# Side-chain replacements in a minibinder against a DUF86 domain-containing protein

Target, a DUF86 domain-containing protein from Alphaproteobacteria: MLSRTAHNALIDIRFNIALIEDFVWGFDFETFERELKTVYATTRALEIISEASRRLPDELKARHPGLLWKQMQSAGNRYRHNDDGVEASLIWRTAHDSLPPLMAVVEAELAAADLEGRQESTDP

Starting minibinder, 92 residues: SNPIDRMFNLADRMIEAIAEAFEELQRRAGELSREQIIDHLEYFIELLEDILDYLEEAEPENEAQRRRNRRIQREARRLLRRVRRALREARQ

The site runs from Pro65 to Ser98 of the target and combines nonpolar residues, including Leu67, Leu68, Val86 and Leu90, with charged ones. Helix 1 of the binder passes from target Pro65 and Leu68 over Arg93 to Val86 and Asp84. Helix 2 returns past target Glu87 and Arg78 to Gln71 and Lys70.

All structures and binding effects are computed rather than measured, and may be mistaken. Each variant is built on and compared with the best design so far, initially the starting design.

## The two helices across target Ser74, Arg78 and Leu90

E46K reverses the charge of binder Glu46, a helix 2 residue that only grazes target Ser74. The predicted binding outlook for E46K is strongly negative. The variant cannot be placed reliably on the target, and the faint original contact does not explain so large a loss. One possibility is that lysine is repelled by the basic target residues along this helix, such as Arg78.

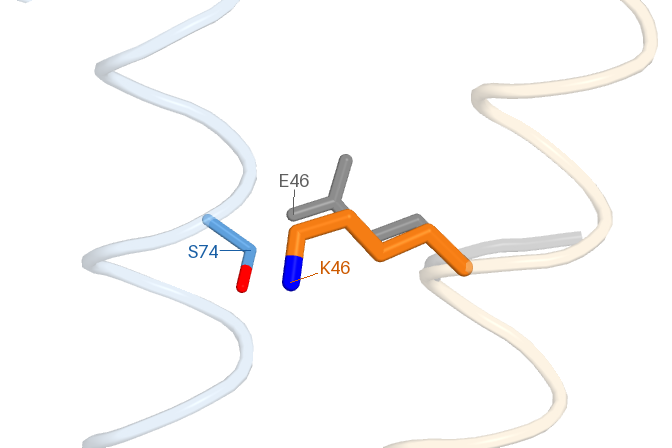
E46K is laid onto the earlier design's pose beside target Ser74, with the old side chain gray, the new one orange and the target blue. Here and below, any dashes link polar atoms that lie close in one sampled model; the text follows the consensus of the predictions, so the two can differ.

A21S adds a hydroxyl to binder Ala21, which rests against target Leu90 from helix 1. The model suggests that A21S leaves affinity about where it was. The serine lightly brushes target Val86, Glu87, Ser89 and Leu90, while binder Glu20 gains a hydrogen bond to target Ser89. Serine is probably small enough to fit, but it is not carried forward.

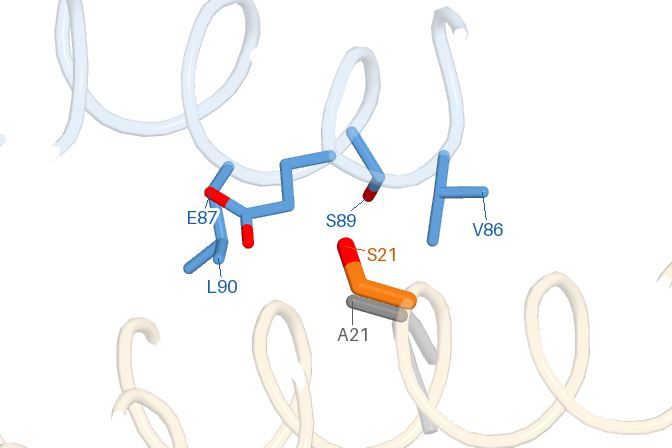
A21S is shown with target Val86, Glu87, Ser89 and Leu90.

D39E+Y43Q changes helix 2, where binder Asp39 forms a salt bridge with target Arg78 and binder Tyr43 lies against target Arg78 and Glu87. Our model suggests that the pair severely hinders recognition of the target. No dependable binding arrangement emerges. Losing the broad aromatic face or lengthening the acidic side chain could each disturb the contact with Arg78, and the variant does not separate them.

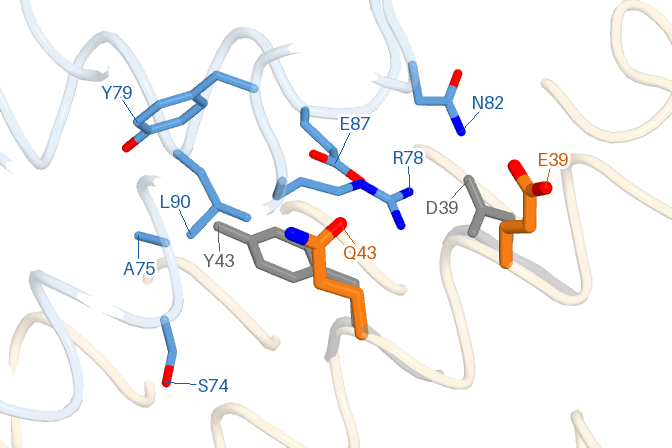
D39E+Y43Q is laid onto the earlier design's pose among target residues including Ala75, Arg78 and Glu87.

## Helix 1 from target Pro65 to Asp84

M7F+A21L enlarges binder Met7, which contacts target Gly66 and Leu68, and binder Ala21, next to target Leu90. The computed verdict on M7F+A21L is a large loss. The complex is too uncertain for new contacts to be assigned. Crowding at position 21 would fit the tolerance of the smaller serine, but the rigid ring at position 7 may equally be responsible.

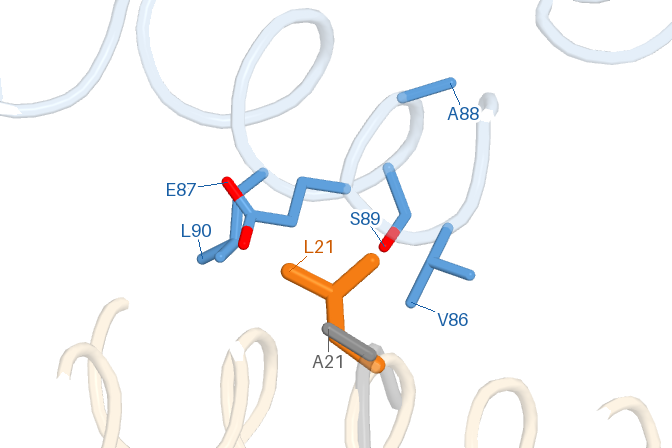
A21L is laid onto the earlier design's pose beside target Val86 through Leu90.

P3L+L10S replaces binder Pro3, which sits on target Pro65, and binder Leu10, which nestles against target Leu67 and Leu68. With both engineered into this binder, the target is predicted to find it a looser partner. Binder Leu3 reaches target Pro65 and Gly66, but the serine scarcely meets Leu68, and binder Met7 loses that residue. Binder Arg13 gains a salt bridge to target Asp97, while binder Glu16 and Glu20 lose theirs to target Arg93. Poorer nonpolar coverage of the target leucines is a plausible cause, although neither replacement is isolated.

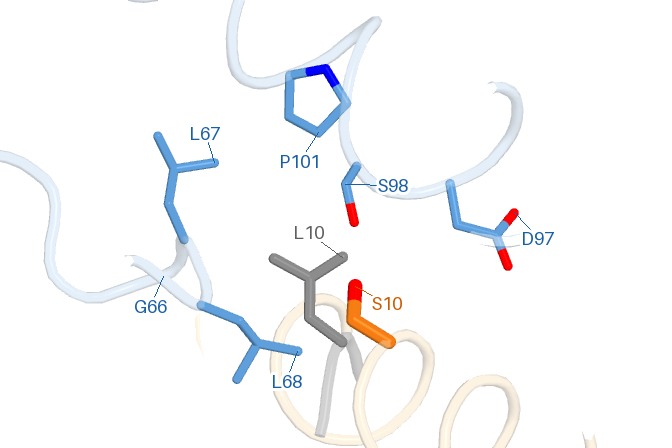
L10S is shown with target residues including Leu67, Leu68 and Ser98.

A17F+R28K alters binder Ala17, which lies against target Arg93, and binder Arg28, which hydrogen-bonds to the backbone of target Asp84. The pair is flagged for a large predicted affinity loss. The model settles on no trustworthy pose. Phenylalanine may be too bulky where the helix passes close to Arg93, or lysine may fail to reproduce the hydrogen-bonding geometry of arginine.

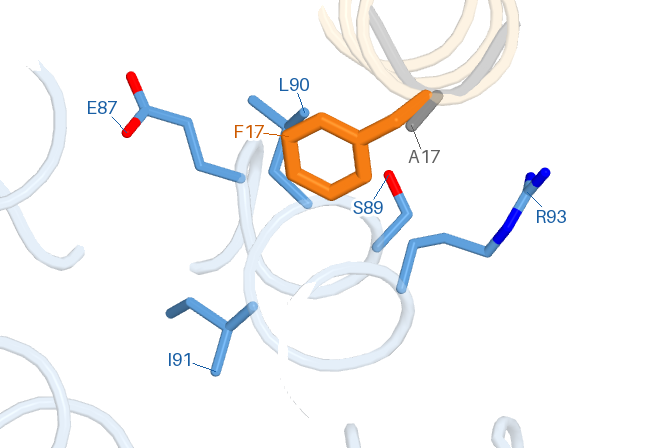
A17F is laid onto the earlier design's pose near target Ser89, Leu90 and Arg93.

L10D+E24R puts an acid in place of binder Leu10, the partner of target Leu67 and Leu68, and reverses the charge of binder Glu24, which just reaches target Val86. The modelled binding outlook is strongly negative. The new arginine contacts Val86 and forms a salt bridge with target Glu33, but the aspartate finds no lasting partner. Binder Met7 leaves target Leu68, and binder Asp50 loses its salt bridge to target Lys70. Burying a charge against leucines is costly, which may outweigh anything the arginine adds.

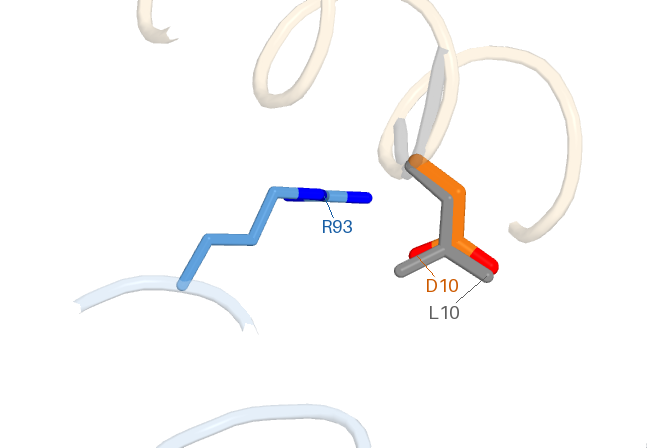
L10D is shown with target Arg93, with the old binder laid onto the new pose.

## Helix 2 near target Lys70 and the loop beyond

D50A trims binder Asp50, which lies against target Lys70 and Gln71, with a salt bridge to Lys70 and a hydrogen bond to target Ser74. The model suggests that D50A leaves affinity essentially as before. Alanine gives up the polar bonds but keeps the packing. Those bonds may contribute little once the cost of displacing water is paid. The best design so far keeps its aspartate.

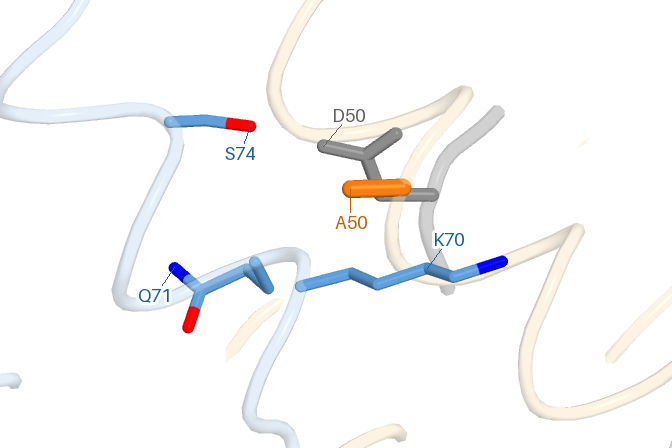
D50A is shown with target Lys70, Gln71 and Ser74.

P60V replaces binder Pro60, a loop residue with no persistent target contact. Our model suggests that P60V does not appreciably affect recognition. Valine also stays clear of the target, which probably explains the result, and it is not retained.

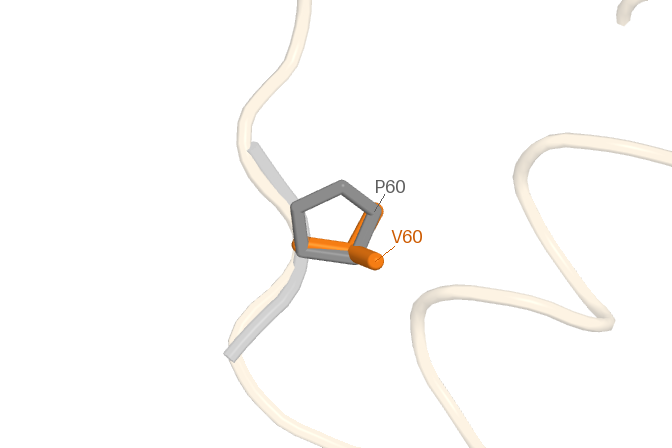
P60V is shown with no target residue close enough to be drawn.

## Helix 1 along target Leu68, Asp97 and Arg93

L10F+A11I enlarges binder Leu10, on target Leu67 and Leu68, and binder Ala11, in marginal contact with Leu68. The computed verdict is neutral, and the pair is set aside. Phenylalanine lies against target Leu68 and Asp97, while isoleucine makes no stable contact. Binder Arg13 gains packing with target Arg93 and a salt bridge to Asp97, but binder Glu16 and Glu20 lose their bridges to Arg93, and binder Met7 leaves target Gly66. The gains and losses may roughly cancel.

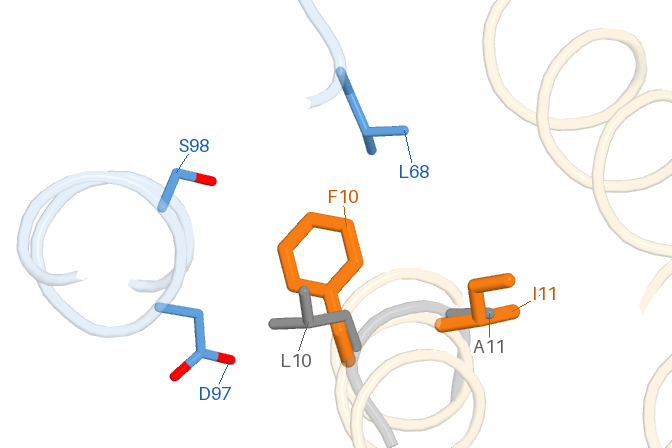
L10F+A11I is shown with target Leu68, Asp97 and Ser98, with the old binder laid onto the new pose.

R13K exchanges one basic residue for another at binder Arg13, which rests against target Asp97. If R13K is engineered into this binder, the target is expected to find it a tighter partner, and the variant becomes the best design so far. Lysine keeps the Asp97 contact, while binder Ala21 and Phe44 ease away from target Leu90. These contacts do not explain the gain, though the slimmer side chain may fit more easily beside Asp97.

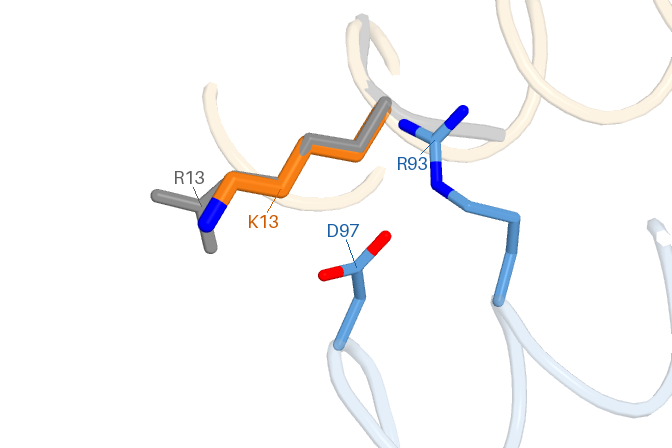
R13K is shown with target Arg93 and Asp97.

M14L+I18L, made on the R13K design, reshapes binder Met14, which skims target Leu68, Gln71, Leu90, Thr94 and Ser98, and binder Ile18, which skims Leu90. The pair is flagged for a large computed loss of affinity. No reliable complex is obtained, which such light contacts do not readily explain. Leucine branches where neither original residue does, so either replacement might disturb packing against the target or within the binder.

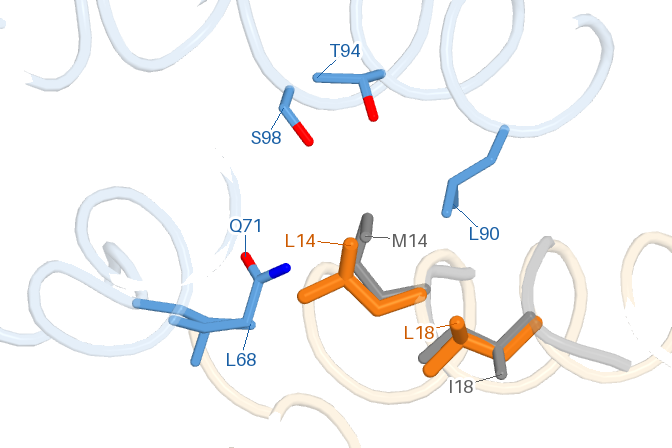
M14L+I18L is laid onto the earlier design's pose with target Leu68, Gln71, Leu90, Thr94 and Ser98.

E20M+E24Y removes the charges of binder Glu20, salt-bridged to target Arg93, and binder Glu24, which now rests on target Val86. The predicted binding outlook is negative. Methionine contacts target Phe29 and Ser89 instead, and tyrosine stays on Val86. Helix 1 gains contact with target Ser89 and Leu90, but helix 2 loses packing against target Ser74 and Ala75. The missing salt bridge or the looser seating of helix 2 may cost more than the new packing returns.

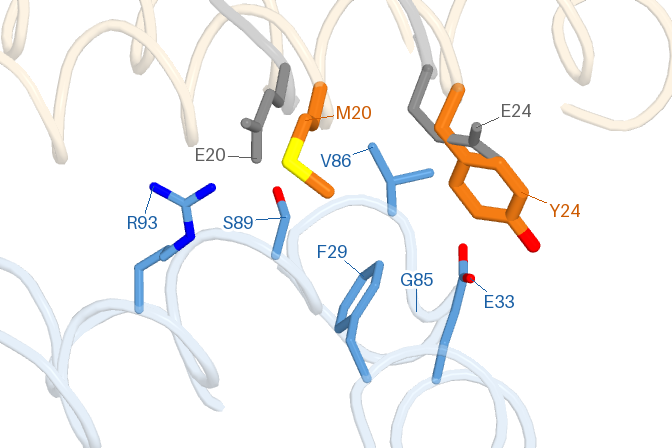
E20M+E24Y is shown with target residues including Phe29, Val86, Ser89 and Arg93.

A21S recurs on the R13K design, where binder Ala21 only brushes target Val86, Ser89 and Leu90. The model suggests that affinity again stays about where it was, and alanine is kept. Serine hydrogen-bonds to the backbone of Leu90, and binder Glu20 to target Ser89. These bonds probably do little more than replace bonds to water.

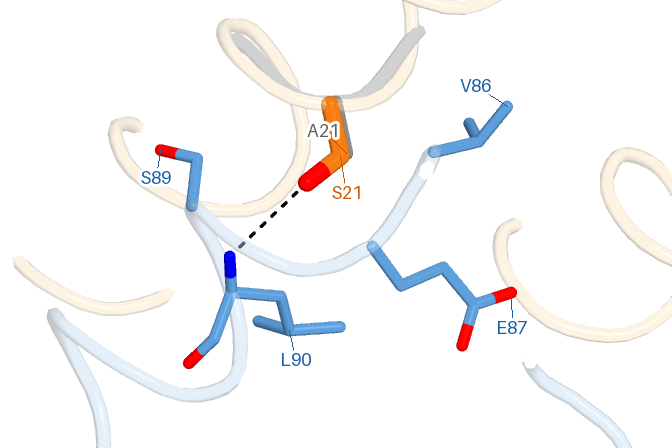
A21S is shown beside target Val86, Glu87, Ser89 and Leu90.

L10Y+E20H introduces rings at binder Leu10, on target Leu67 and Leu68, and binder Glu20, paired with target Arg93. Our model suggests that the combination greatly hinders recognition. The binder shifts, with tyrosine keeping Leu68 and histidine meeting target Phe29 and Ser89 in place of the salt bridge. Binder Pro3 and Met7 lose their hold on target Pro65, Gly66 and Leu68. Tyrosine may lever the start of helix 1 away, although the lost charge pair could also contribute.

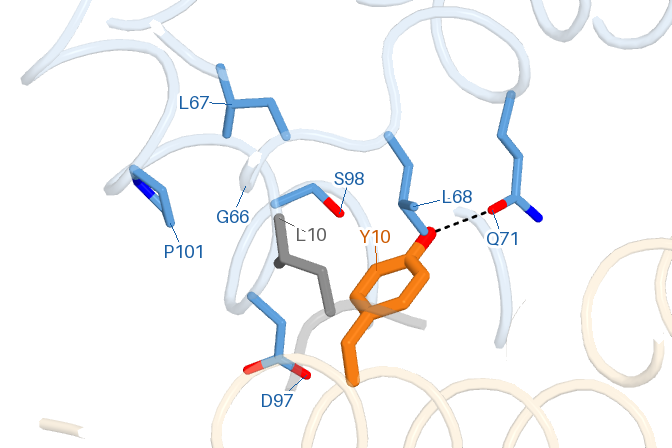
L10Y is shown with target residues including Gly66, Leu67, Leu68 and Ser98.

## Both helices around target Arg78, Val86 and Leu68

Y43N shortens binder Tyr43, which in the best design so far spans target Ala75, Arg78, Glu87 and Leu90. The computed verdict on Y43N is a large loss. The variant has no well-defined position on the target. A small amide probably cannot cover the surface that the ring occupies, an explanation that also fits D39E+Y43Q.

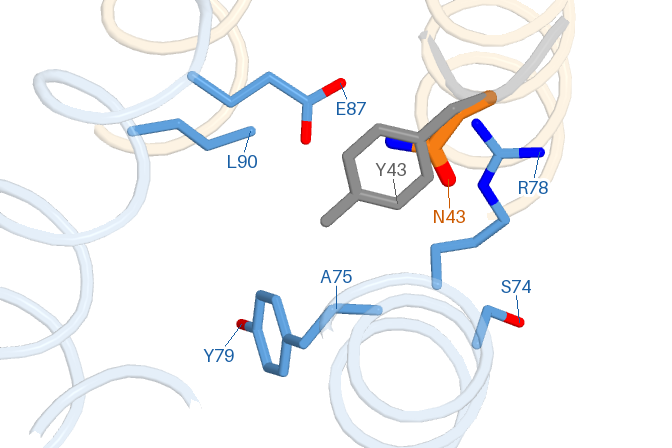
Y43N is laid onto the earlier design's pose among target residues including Ala75, Arg78, Glu87 and Leu90.

E24V+Y54T changes binder Glu24, on target Val86, and binder Tyr54, which lies against target Leu68 and Lys70 and hydrogen-bonds to the backbone of target Trp69 and Lys70. With both built in, the target is predicted to find the binder a tighter partner, and the pair joins R13K in the best design so far. Valine keeps Val86 and threonine keeps Leu68, which binder Met14 now also packs against. Binder Glu42 gains a salt bridge to target Arg78, and binder Glu46 a hydrogen bond to target Asn77. Binder Asp39 loses a backbone hydrogen bond to Arg78, and binder Asp53 its bridge to Lys70. Valine may better match its nonpolar neighbor, and threonine may let helix 2 settle differently, but neither can be credited alone.

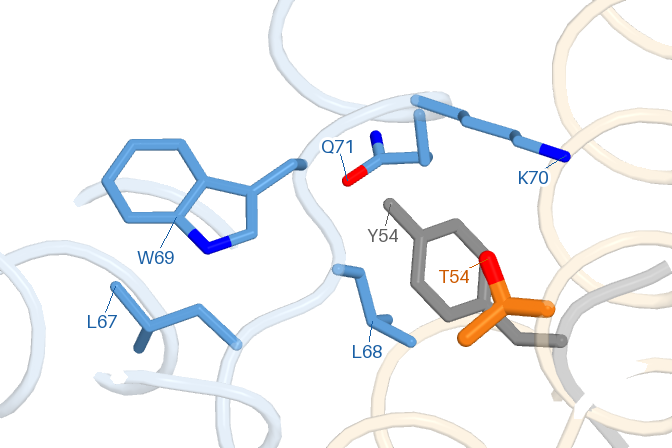
Y54T is shown with target Leu67 through Gln71.

L10F is now made alone at binder Leu10, which contacts target Leu67, Leu68 and Ser98. It is flagged for a large predicted affinity loss, and leucine stays. The ring reaches target Gly66, Leu67, Leu68 and Pro101, while binder Met14 moves from Leu68 to target Gln71. Binder Ala17 gains target Leu90, and binder Asp39 regains its backbone bond to target Arg78. The contacts alone do not account for the size of the loss. Given the neutral L10F+A11I, the ring may force an adjustment whose cost depends on the surrounding binder sequence.

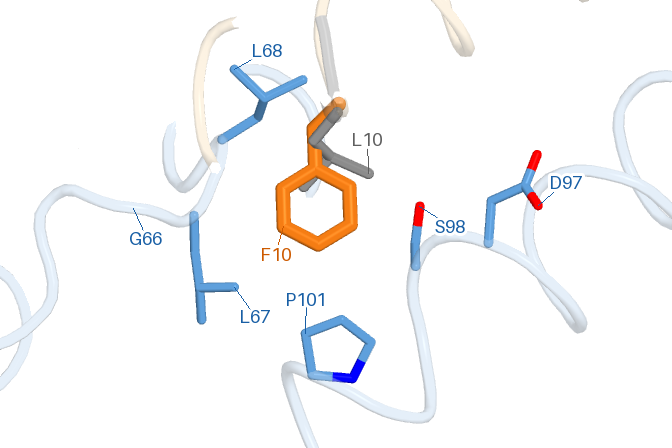
L10F is shown with target Gly66, Leu67, Leu68, Asp97, Ser98 and Pro101.

## The interface as a whole

The best design overall carries R13K+E24V+Y54T. It is predicted to bind far better than the starting design, and its interface is modelled with confidence.

Final sequence: SNPIDRMFNLADKMIEAIAEAFEVLQRRAGELSREQIIDHLEYFIELLEDILDTLEEAEPENEAQRRRNRRIQREARRLLRRVRRALREARQ

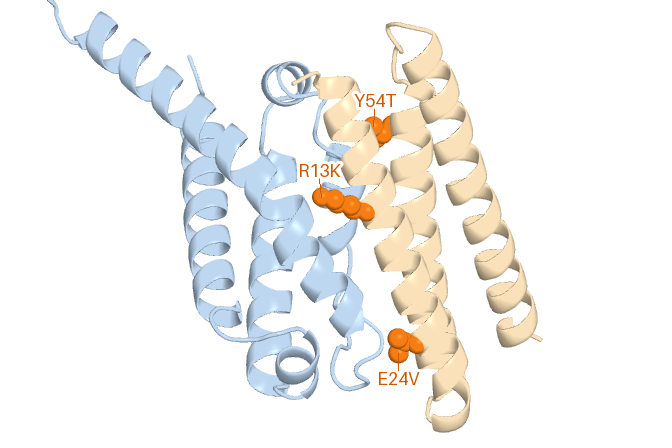
The final complex is shown with the target pale blue, the binder pale orange and the side chains of R13K+E24V+Y54T as orange spheres.

Along binder helix 1, the predictions favor nonpolar, nonaromatic side chains around target Leu67 and Leu68, supplied by binder Met7, Leu10 and Met14. They prefer lysine to arginine at binder position 13, beside target Asp97. The best design also keeps small residues at binder positions 17 and 21 and acids at 16 and 20 facing target Arg93, although support for these comes mainly from contacts and paired replacements.

Along helix 2, the clearest predicted needs are the aromatic binder Tyr43, against target Arg78 and Glu87, and glutamate rather than lysine at position 46. Binder His40 hydrogen-bonds to target Asp84 and Glu87 but is never varied. Threonine at binder position 54, on target Leu68, is favored together with valine at 24, on target Val86, while position 50 tolerates alanine.

The predictions argue against a small amide at binder position 43, a positive charge at 46 and, in the final design, phenylalanine at 10. With less certainty, because the replacements come in pairs, they disfavor polar residues at 10, bulk at 17 or 21, leucines at 14 and 18, and removal of the acid at 20. Overall they favor side chains of fitting size and charge over the mere addition of contacts.